# Substitutions in a nanobody against a RelE/ParE family toxin

The target was a type II toxin-antitoxin system RelE/ParE family toxin from Alphaproteobacteria.

Target sequence: MKRTVRLTQTARRDLLRLEDFLAEKSPEAANRAMNALSGALLSLGEHAERGRPAQEPGLRQINVPFGNSGYVIRYRIGPSAVVVTRVKHARER

Starting nanobody, numbered sequentially along the chain: QVQLVESGGGMVQPGGSLRLSCAASGFMLMTYNMSWVRRAPGKGPEWVSTITWDGDKTYYADSVKGRFTISRDNAKNTLYLQMNSLKPEDTALYYCARNSPDSVMGLDVDHWGQGTQVTVSS

A model of the two together, with the target as the first chain:
């Protein structure tokens, strides 16, 4: 079943922060990272069940490898939508 | 390297339709409010339409309400403007515009495309 992928305001702000941080260091790296994140986010429309349970009840997460680190996308599966609640650098707590 | 590349312009008779596309790269379309702005010959920029980052709200200039529809396809990272019932006064260079993250709507734009020409004449 295909679901719409939606962002909370917090997840949107997470993505904007990550984009700004990466662009400040390397515009090329920022572009590659945003492509990887975009692909992973869109994949949740059909493949949301592949994520591992997160610490918070009812939430799941997937890892997005990038360079020598990566990102974590945290989300909830709803009836018609996957709601992304956080996007964090893998080293963030 | 933010890029916005518009396409789909052309010549059309009054009453006709066109669909403009704006291919975005270097950022995720789904995190920005996006706008269409047009510039008619000899005139300054005129805001046409805005869609919010989550797609919940769309806004239109009075001159195009009911005739134009803004939309987005996040999978293709592409913004659209469906233009119906075109009039000669819609003749303009149409720009895809990325709104600043702090902008609610309007002309607070941090990146522009090159524009695509729409000409409506008999």
């Amino acid at each position: 079943m295909k679901r719409t992928v939606r962002l909370t305001q917090t997840a949107r702000r997470d993505l904007l922060r990550l984009e700004d941080f990466l662009a400040e260091k390397s515009p090329e790296a920022a572009n590659r990272a945003m492509n990887a994140l975009s692909g992973a986010l869109l994949s949740l429309g059909e493949h949301a069940e592949r994520g591992r349970p997160a610490q918070e009840p009812g939430l799941r997460q997937i890892n997005v490898p990038f360079g020598n680190s990566g990102y974590v996308i945290r989300y909830r599966i709803g009836p018609s939508a996957v709601v992304v609640t956080r996007v964090k650098h893998a080293r963030e707590r | 390297q933010v890029q916005l590349v518009e396409s789909g312009g052309g010549m059309v008779q009054p009453g006709g339709s066109l669909r403009l596309s704006c291919a975005a790269s270097g950022f995720m379309l789904m995190t920005y409010n996006m706008s269409w702005v047009r510039r008619a010959p000899g005139k300054g920029p005129e805001w046409v339409s805005t869609i919010t980052w989550d797609g919940d709200k769309t806004y239109y200039a009075d001159s195009v309400k009911g005739r134009f529809t803004i939309s987005r396809d996040n999978a293709k990272n592409t913004l659209y403007l469906q233009m119906n019932s075109l009039k000669p006064e819609d003749t303009a260079l149409y720009y895809c515009a990325r709104n600043s993250p702090d902008s609610v709507m309007g002309l607070d734009v941090d990146h522009w495309g090159q524009g695509t020409q729409v000409t409506v004449s008999s």

All structures and binding effects described here came from computation rather than measurement.

## The CDR loops around target Arg12

The first design made the substitution W53E in the binder's CDR2, where Trp53 lay against target Leu7, Gln9 and Arg12. Predicted binding was sharply down from the starting sequence, which remained the working design. The variant could not be placed reliably on the target. Glutamate might have paired with Arg12, but it probably could not replace the broad indole surface covering these residues.

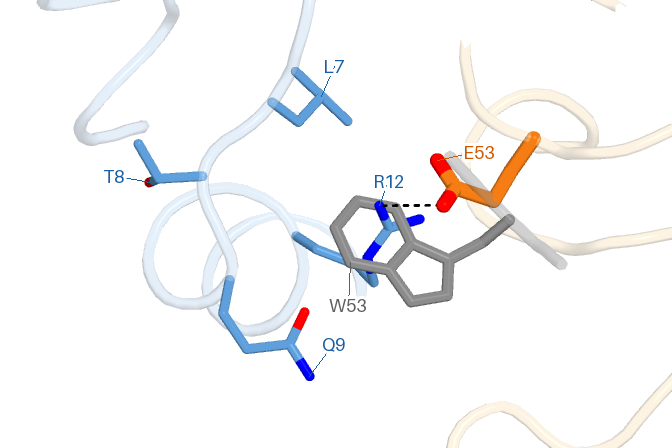
W53E beside target Leu7, Gln9 and Arg12, with the old side chain in gray, the new one in orange and target residues in blue. Here and below, any dashes link polar atoms that lie close in one sampled model; the text follows the consensus of the predictions, so the two can differ.

F27N+T31F+Y32S+D54W altered CDR1 and CDR2. Binder Thr31 touched target Arg12 and Leu15, with a backbone hydrogen bond to the former, and Tyr32 met target Leu16 and hydrogen-bonded to Glu19. Phe27 and Asp54 only grazed target Glu19 and Arg6, respectively. Incorporating the set reduced predicted affinity and left the binding geometry uncertain. Crowding by the new rings or loss of the tyrosine contacts could have been responsible.

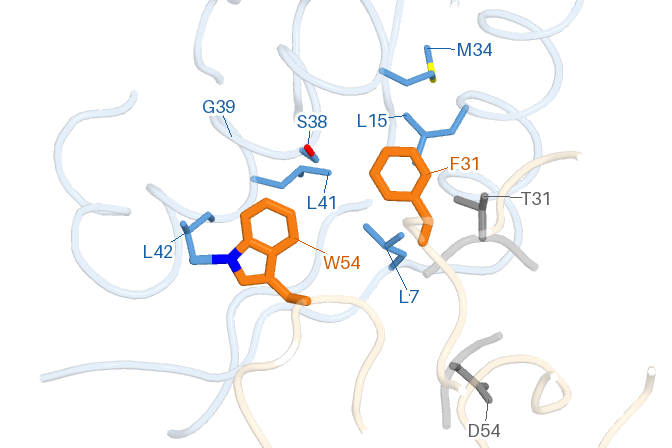
T31F and D54W, with target residues including Leu7, Leu15, Met34 and Leu41.

In F27R+M30F+Y32D+W53D, binder Phe27, Tyr32 and Trp53 were replaced along with Met30, which rested on target Leu7. The variant showed a large loss in computed affinity, and no dependable complex emerged. Exchanging aromatic rings for short, charged aspartates plausibly removed much of the nonpolar contact, although no single substitution could be blamed.

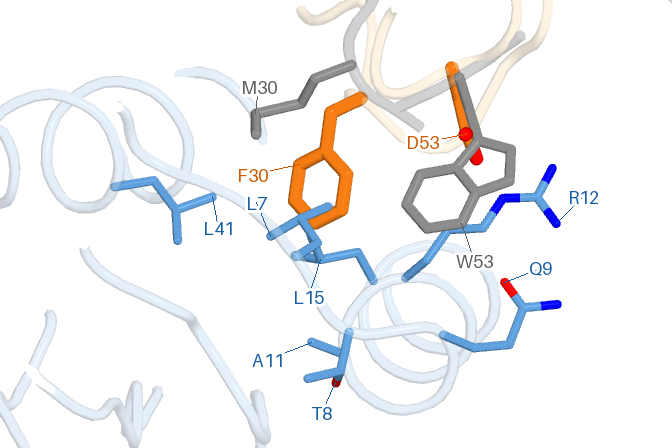
W53D and M30F laid onto the earlier design's pose, near target Leu7, Gln9, Arg12 and Leu15.

P101D changed a CDR3 proline that lightly touched target Arg12 and Leu16. Expected affinity fell relative to the working design. The variant's placement was uncertain, so there was no evidence of a salt bridge to Arg12. Proline restricts the backbone, and that restraint may have been worth more than a complementary charge.

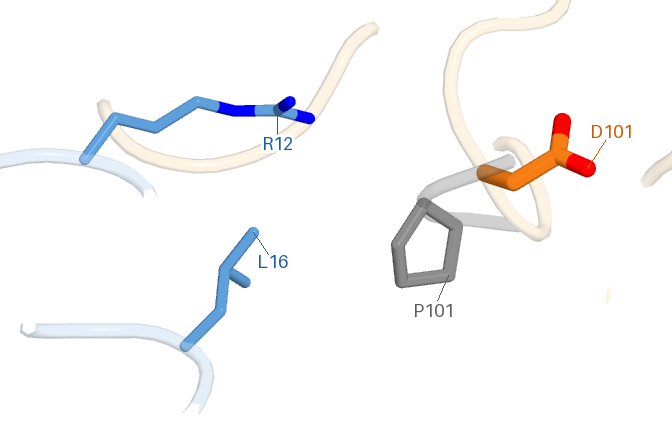
P101D superimposed on the earlier design's pose, beside target Arg12 and Leu16.

## CDR1 and the target's hydrophobic patch

M28N+M30Y+T31E+W53Y included binder Met28, which occupied a largely hydrophobic patch formed by target Leu15, Met34, Leu37, Ser38 and Leu41. The other replaced residues covered target Leu7, Gln9, Arg12 and Leu15. The combination was predicted to hurt binding severely, and its contacts could not be assigned. Placing polar asparagine and charged glutamate against leucines was one likely cost.

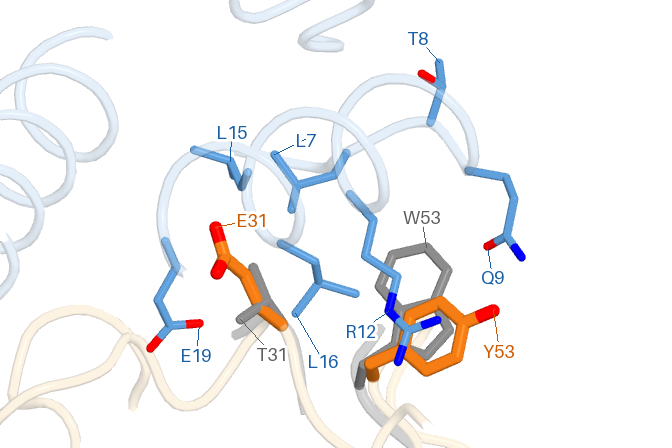
W53Y and T31E laid onto the earlier design's pose, with target Leu7, Gln9, Arg12, Leu15 and Leu16.

M28I replaced the same methionine with a beta-branched residue of similar size. Predicted binding was about flat, and the working design was kept. Ile28 reached the same target residues as methionine. Binder Gly26 gained a backbone hydrogen bond to target Asn35, while binder Asp56 lost its salt bridge to target Arg6, changes that may have offset each other.

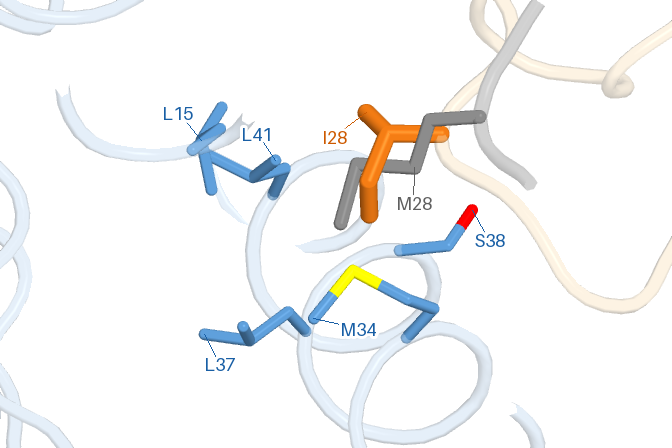
M28I against target Leu15, Met34, Leu37, Ser38 and Leu41.

M28V put a shorter beta-branched side chain on that patch. Incorporating it boosted predicted affinity greatly, and the variant became the working design. Val28 retained target Leu15, Met34 and Ser38 but no longer reached Leu37 or Leu41. Binder Gln1 and Gly26 gained backbone hydrogen bonds to target Asn31 and Asn35, respectively, and binder Met30 now met target Val5. The compact valine probably let the surrounding loop settle closer, outweighing its own reduced contact.

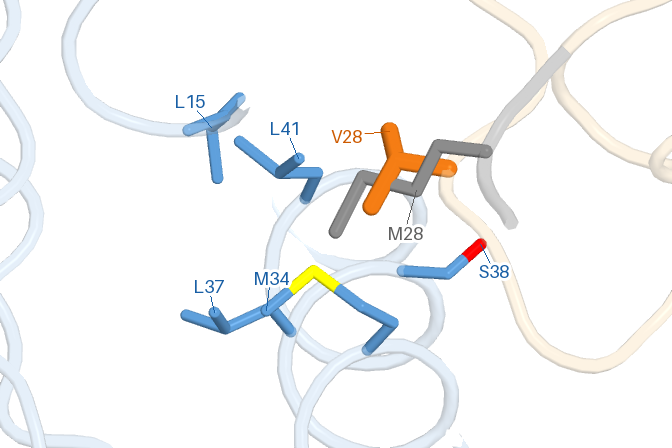
M28V against target Leu15, Met34, Leu37, Ser38 and Leu41.

## The edges near target Arg6 and Asn31

D54S removed a CDR2 carboxylate that made only glancing contact with target Arg6. The result was a large loss in predicted affinity, with no reliable bound arrangement. So slight a contact did not explain the effect. Aspartate may have supported the CDR2 turn or supplied longer-range attraction to the arginine.

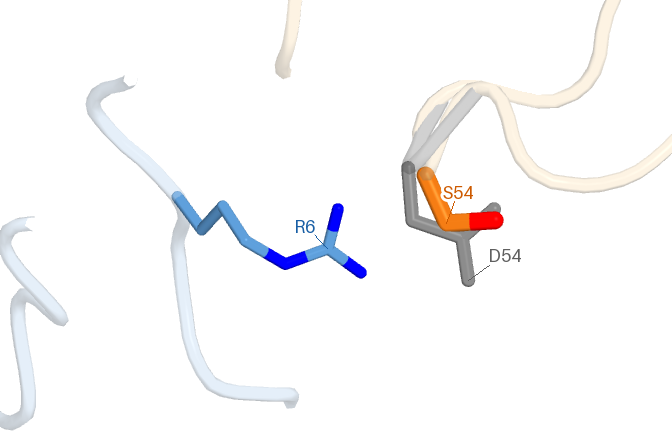
D54S superimposed on the earlier design's pose, beside target Arg6.

M30L+D56Y+R98Y+P101Y spanned all three CDRs. Binder Met30 lay on target Val5 and Leu7, and Pro101 on target Leu16, while Asp56 and Arg98 formed salt bridges with target Arg6 and Glu19, respectively. Computed affinity fell steeply, and the new contacts could not be established. Tyrosine cannot preserve those charge pairs, which may account for part of the decline.

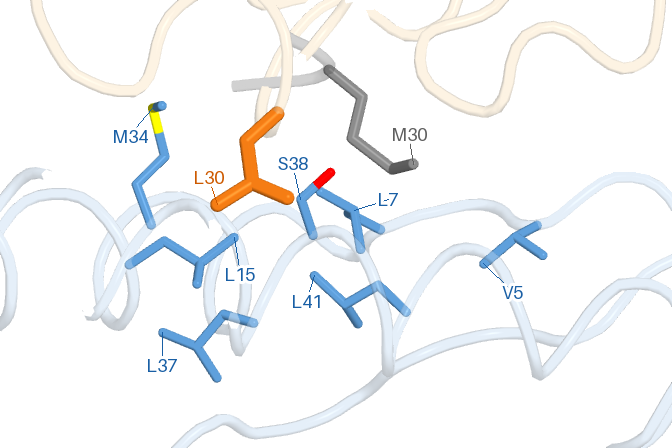
M30L, with target residues including Val5, Leu7, Leu15 and Leu41.

G26S added a side chain at the start of CDR1, where glycine made backbone hydrogen bonds to target Asn31 and Asn35. It was predicted to hurt binding badly. Ser26 kept the bond to Asn35 but merely rested against Asn31. Binder Gln1 also lost its bond to Asn31, and Val28 lost contact with target Met34. The close approach of this loop apparently depended on glycine's small size or backbone freedom.

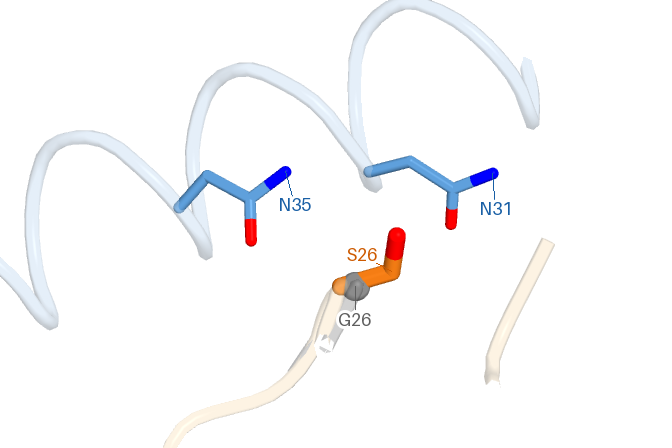
G26S beside target Asn31 and Asn35.

## CDR3 and CDR1 along the Arg12 to Glu19 helix

S100R changed a CDR3 serine that had no persistent contact with the target. Predicted binding was up, and the substitution joined M28V in the working design. Arg100 made no lasting contact either, but binder Asp102 gained salt bridges to target Arg12 and Arg13. The benefit therefore seemed indirect, perhaps arising from a loop conformation that presented the aspartate to the helix.

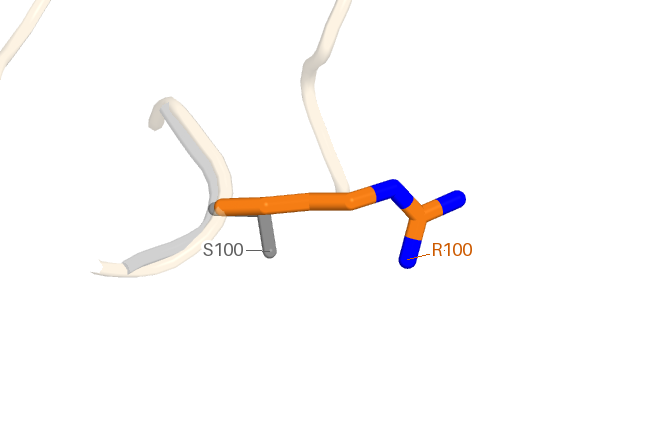
S100R, with no target residue close enough to be drawn.

F27Q+T31F+R98S+D102N replaced that aspartate together with binder Thr31, which sat against target Arg12, Leu15 and Leu16. Binder Phe27 and Arg98 made only marginal contacts, both including target Glu19. Incorporating the set strongly reduced expected affinity and gave no trustworthy pose. Neutral asparagine could not sustain the salt bridges, and phenylalanine may have been too bulky for the threonine site, but these effects were not separated.

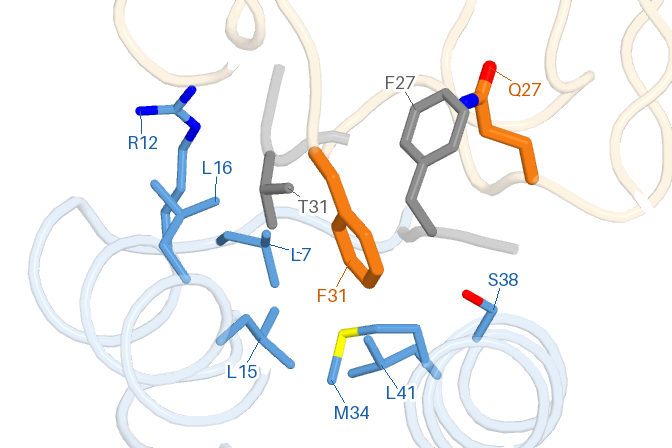
T31F and F27Q, with target residues including Arg12, Leu15, Leu16 and Met34.

P101G removed the CDR3 proline ring, which skimmed target Arg12 and Leu16. The variant showed a loss in predicted affinity. Although Gly101 formed a backbone hydrogen bond to Arg12, binder Asp102 lost its salt bridge to target Arg13, and binder Tyr32 its packing against target Glu19. As with P101D, a less restrained loop was a plausible cause.

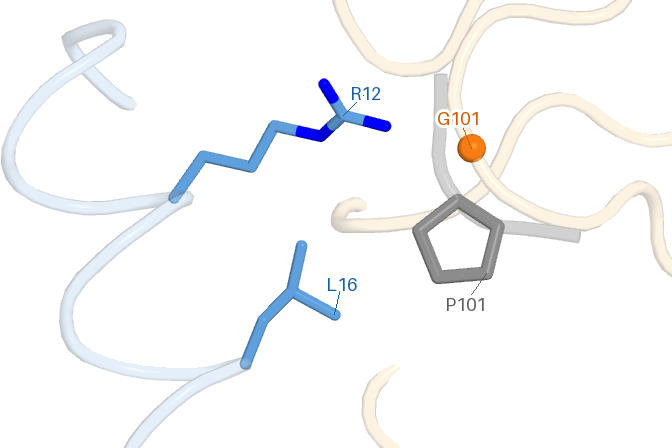
P101G beside target Arg12 and Leu16.

F27P+V28A+T31A+W53P changed the lightly engaged binder Phe27 along with Val28 on the hydrophobic patch, Thr31 on the helix and Trp53 over target Leu7, Gln9 and Arg12. Modelled affinity fell far below that of the working design, and the binding mode was unresolved. The alanines offered less packing surface, and the prolines may have distorted the loops as well as removing aromatic rings.

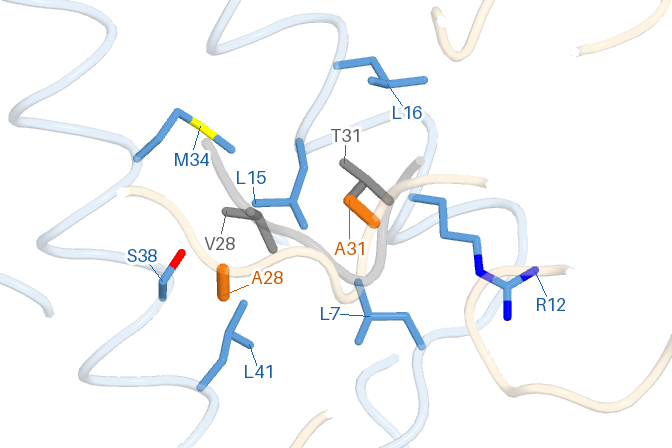
V28A and T31A, with target residues including Arg12, Leu15, Leu16, Met34 and Ser38.

In Y32R+K57R+S103A+V104T, only binder Tyr32 had been in steady contact, lying against target Leu16 and Glu19 and hydrogen-bonding to the latter. The set was predicted to help binding, and all four substitutions entered the working design. Arg32 formed a salt bridge with Glu19, while the other new residues still made no consistent contact. Binder Pro101 gained a backbone hydrogen bond to target Arg12, and binder Asp102 lost its salt bridges. The new charge pair was a plausible contributor, but Y32R was never tested alone.

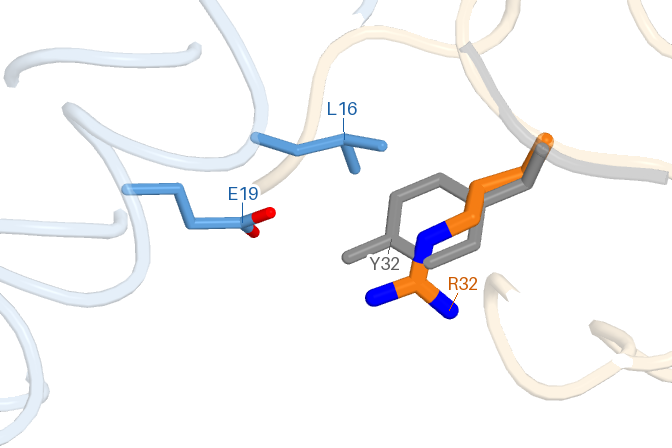
Y32R beside target Leu16 and Glu19.

## CDR1 near target Met34 and Ser38

F27Y added a hydroxyl to binder Phe27, which by then made a backbone hydrogen bond to target Ser38. Predicted binding was down against the working design. Tyr27 lacked that bond and only brushed target Glu19, Met34, Asn35 and Ser38, and binder Arg32 lost its salt bridge to Glu19. Accommodating the hydroxyl may have shifted CDR1.

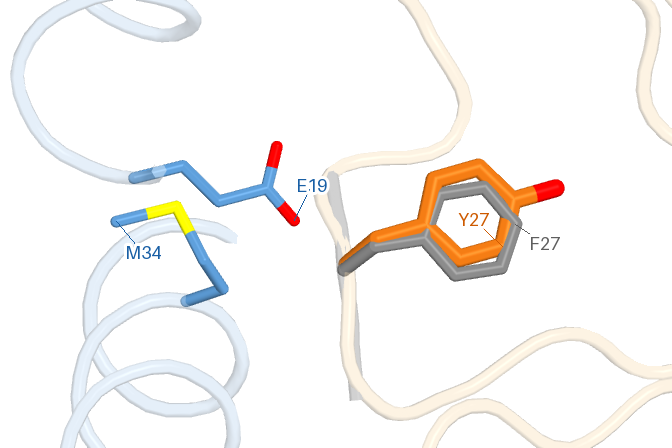
F27Y beside target Glu19 and Met34.

V28M+T31V+R57S+P101G restored methionine where binder Val28 touched target Leu15 and Met34. Binder Thr31 and Pro101 had backbone hydrogen bonds to target Arg12, and Arg57 had no stable target partner. Incorporating the set reduced computed affinity. Met28 added contact with target Ser38 and a backbone bond to Glu19, Val31 kept its bond to Arg12, and Gly101 did not. Binder Asp102 regained a salt bridge to Arg12, but Gly26 lost its bond to target Asn35 and Met30 its contact with target Val5. These last losses reversed gains seen with M28V, suggesting that methionine displaced the loop, though the other substitutions could have contributed.

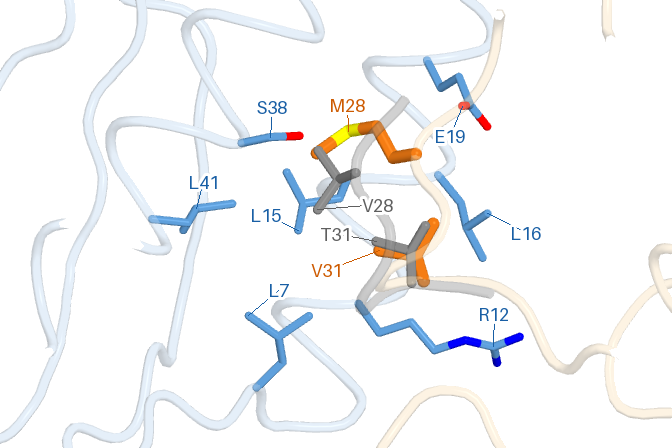
V28M and T31V, with target residues including Arg12, Leu15, Leu16, Glu19 and Ser38.

V28L lengthened the binder side chain facing target Leu15 and Met34 and moved its branch point outward. The variant showed a loss in predicted affinity. Leu28 additionally reached target Ser38 and Leu41, but binder Gly26 lost its bond to target Asn35, and binder Arg32 its salt bridge to target Glu19. Extra local packing again appeared to come at the expense of the loop's overall fit.

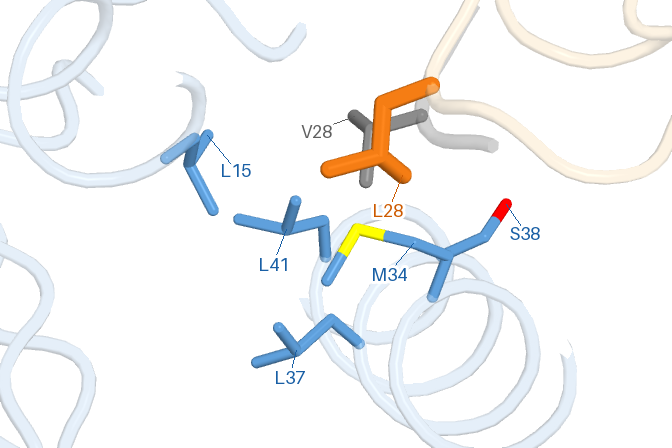
V28L against target Leu15, Met34, Leu37, Ser38 and Leu41.

## The whole interface

The best design carried M28V+Y32R+K57R+S100R+S103A+V104T and was predicted to bind far better than the starting nanobody, with a confidently modelled interface.

Final sequence: QVQLVESGGGMVQPGGSLRLSCAASGFVLMTRNMSWVRRAPGKGPEWVSTITWDGDRTYYADSVKGRFTISRDNAKNTLYLQMNSLKPEDTALYYCARNRPDATMGLDVDHWGQGTQVTVSS

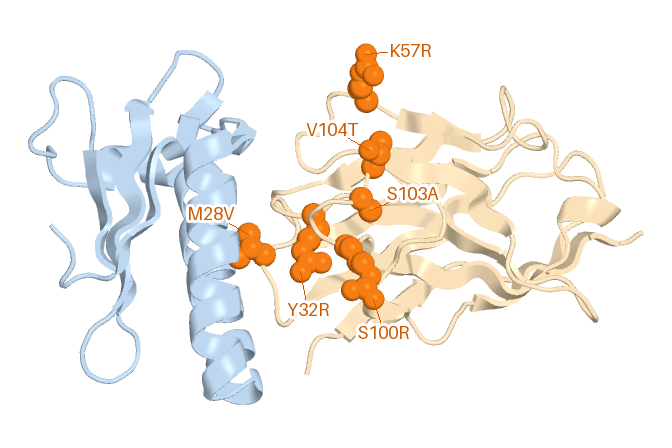
The final complex, with the target in pale blue, the binder in pale orange and side chains that differ from the start as orange spheres.

The predictions favored an interface carried mainly by a closely seated CDR1. At binder position 28, compact, hydrophobic valine suited target Leu15 and Met34 better than methionine, isoleucine or leucine. Glycine at position 26 accommodated backbone hydrogen bonds to target Asn31 and Asn35, and phenylalanine was preferred to tyrosine at 27. Binder Met30 supplied nonpolar contact with target Val5 and Leu7, and the small Thr31 fitted against the helix, although neither was varied alone. Arginine at 32, opposite target Glu19, was favored as part of a combined change.

Outside CDR1, the predictions favored the broad ring of binder Trp53 over target Leu7, Gln9 and Arg12, together with Asp54, Arg100 and Pro101 in the binder, which may act through loop shape. They disfavored acidic replacements at 53 or 101 despite the nearby target arginine, glycine at 101, and extra bulk at 26 or 28 that added local packing while costing neighboring hydrogen bonds.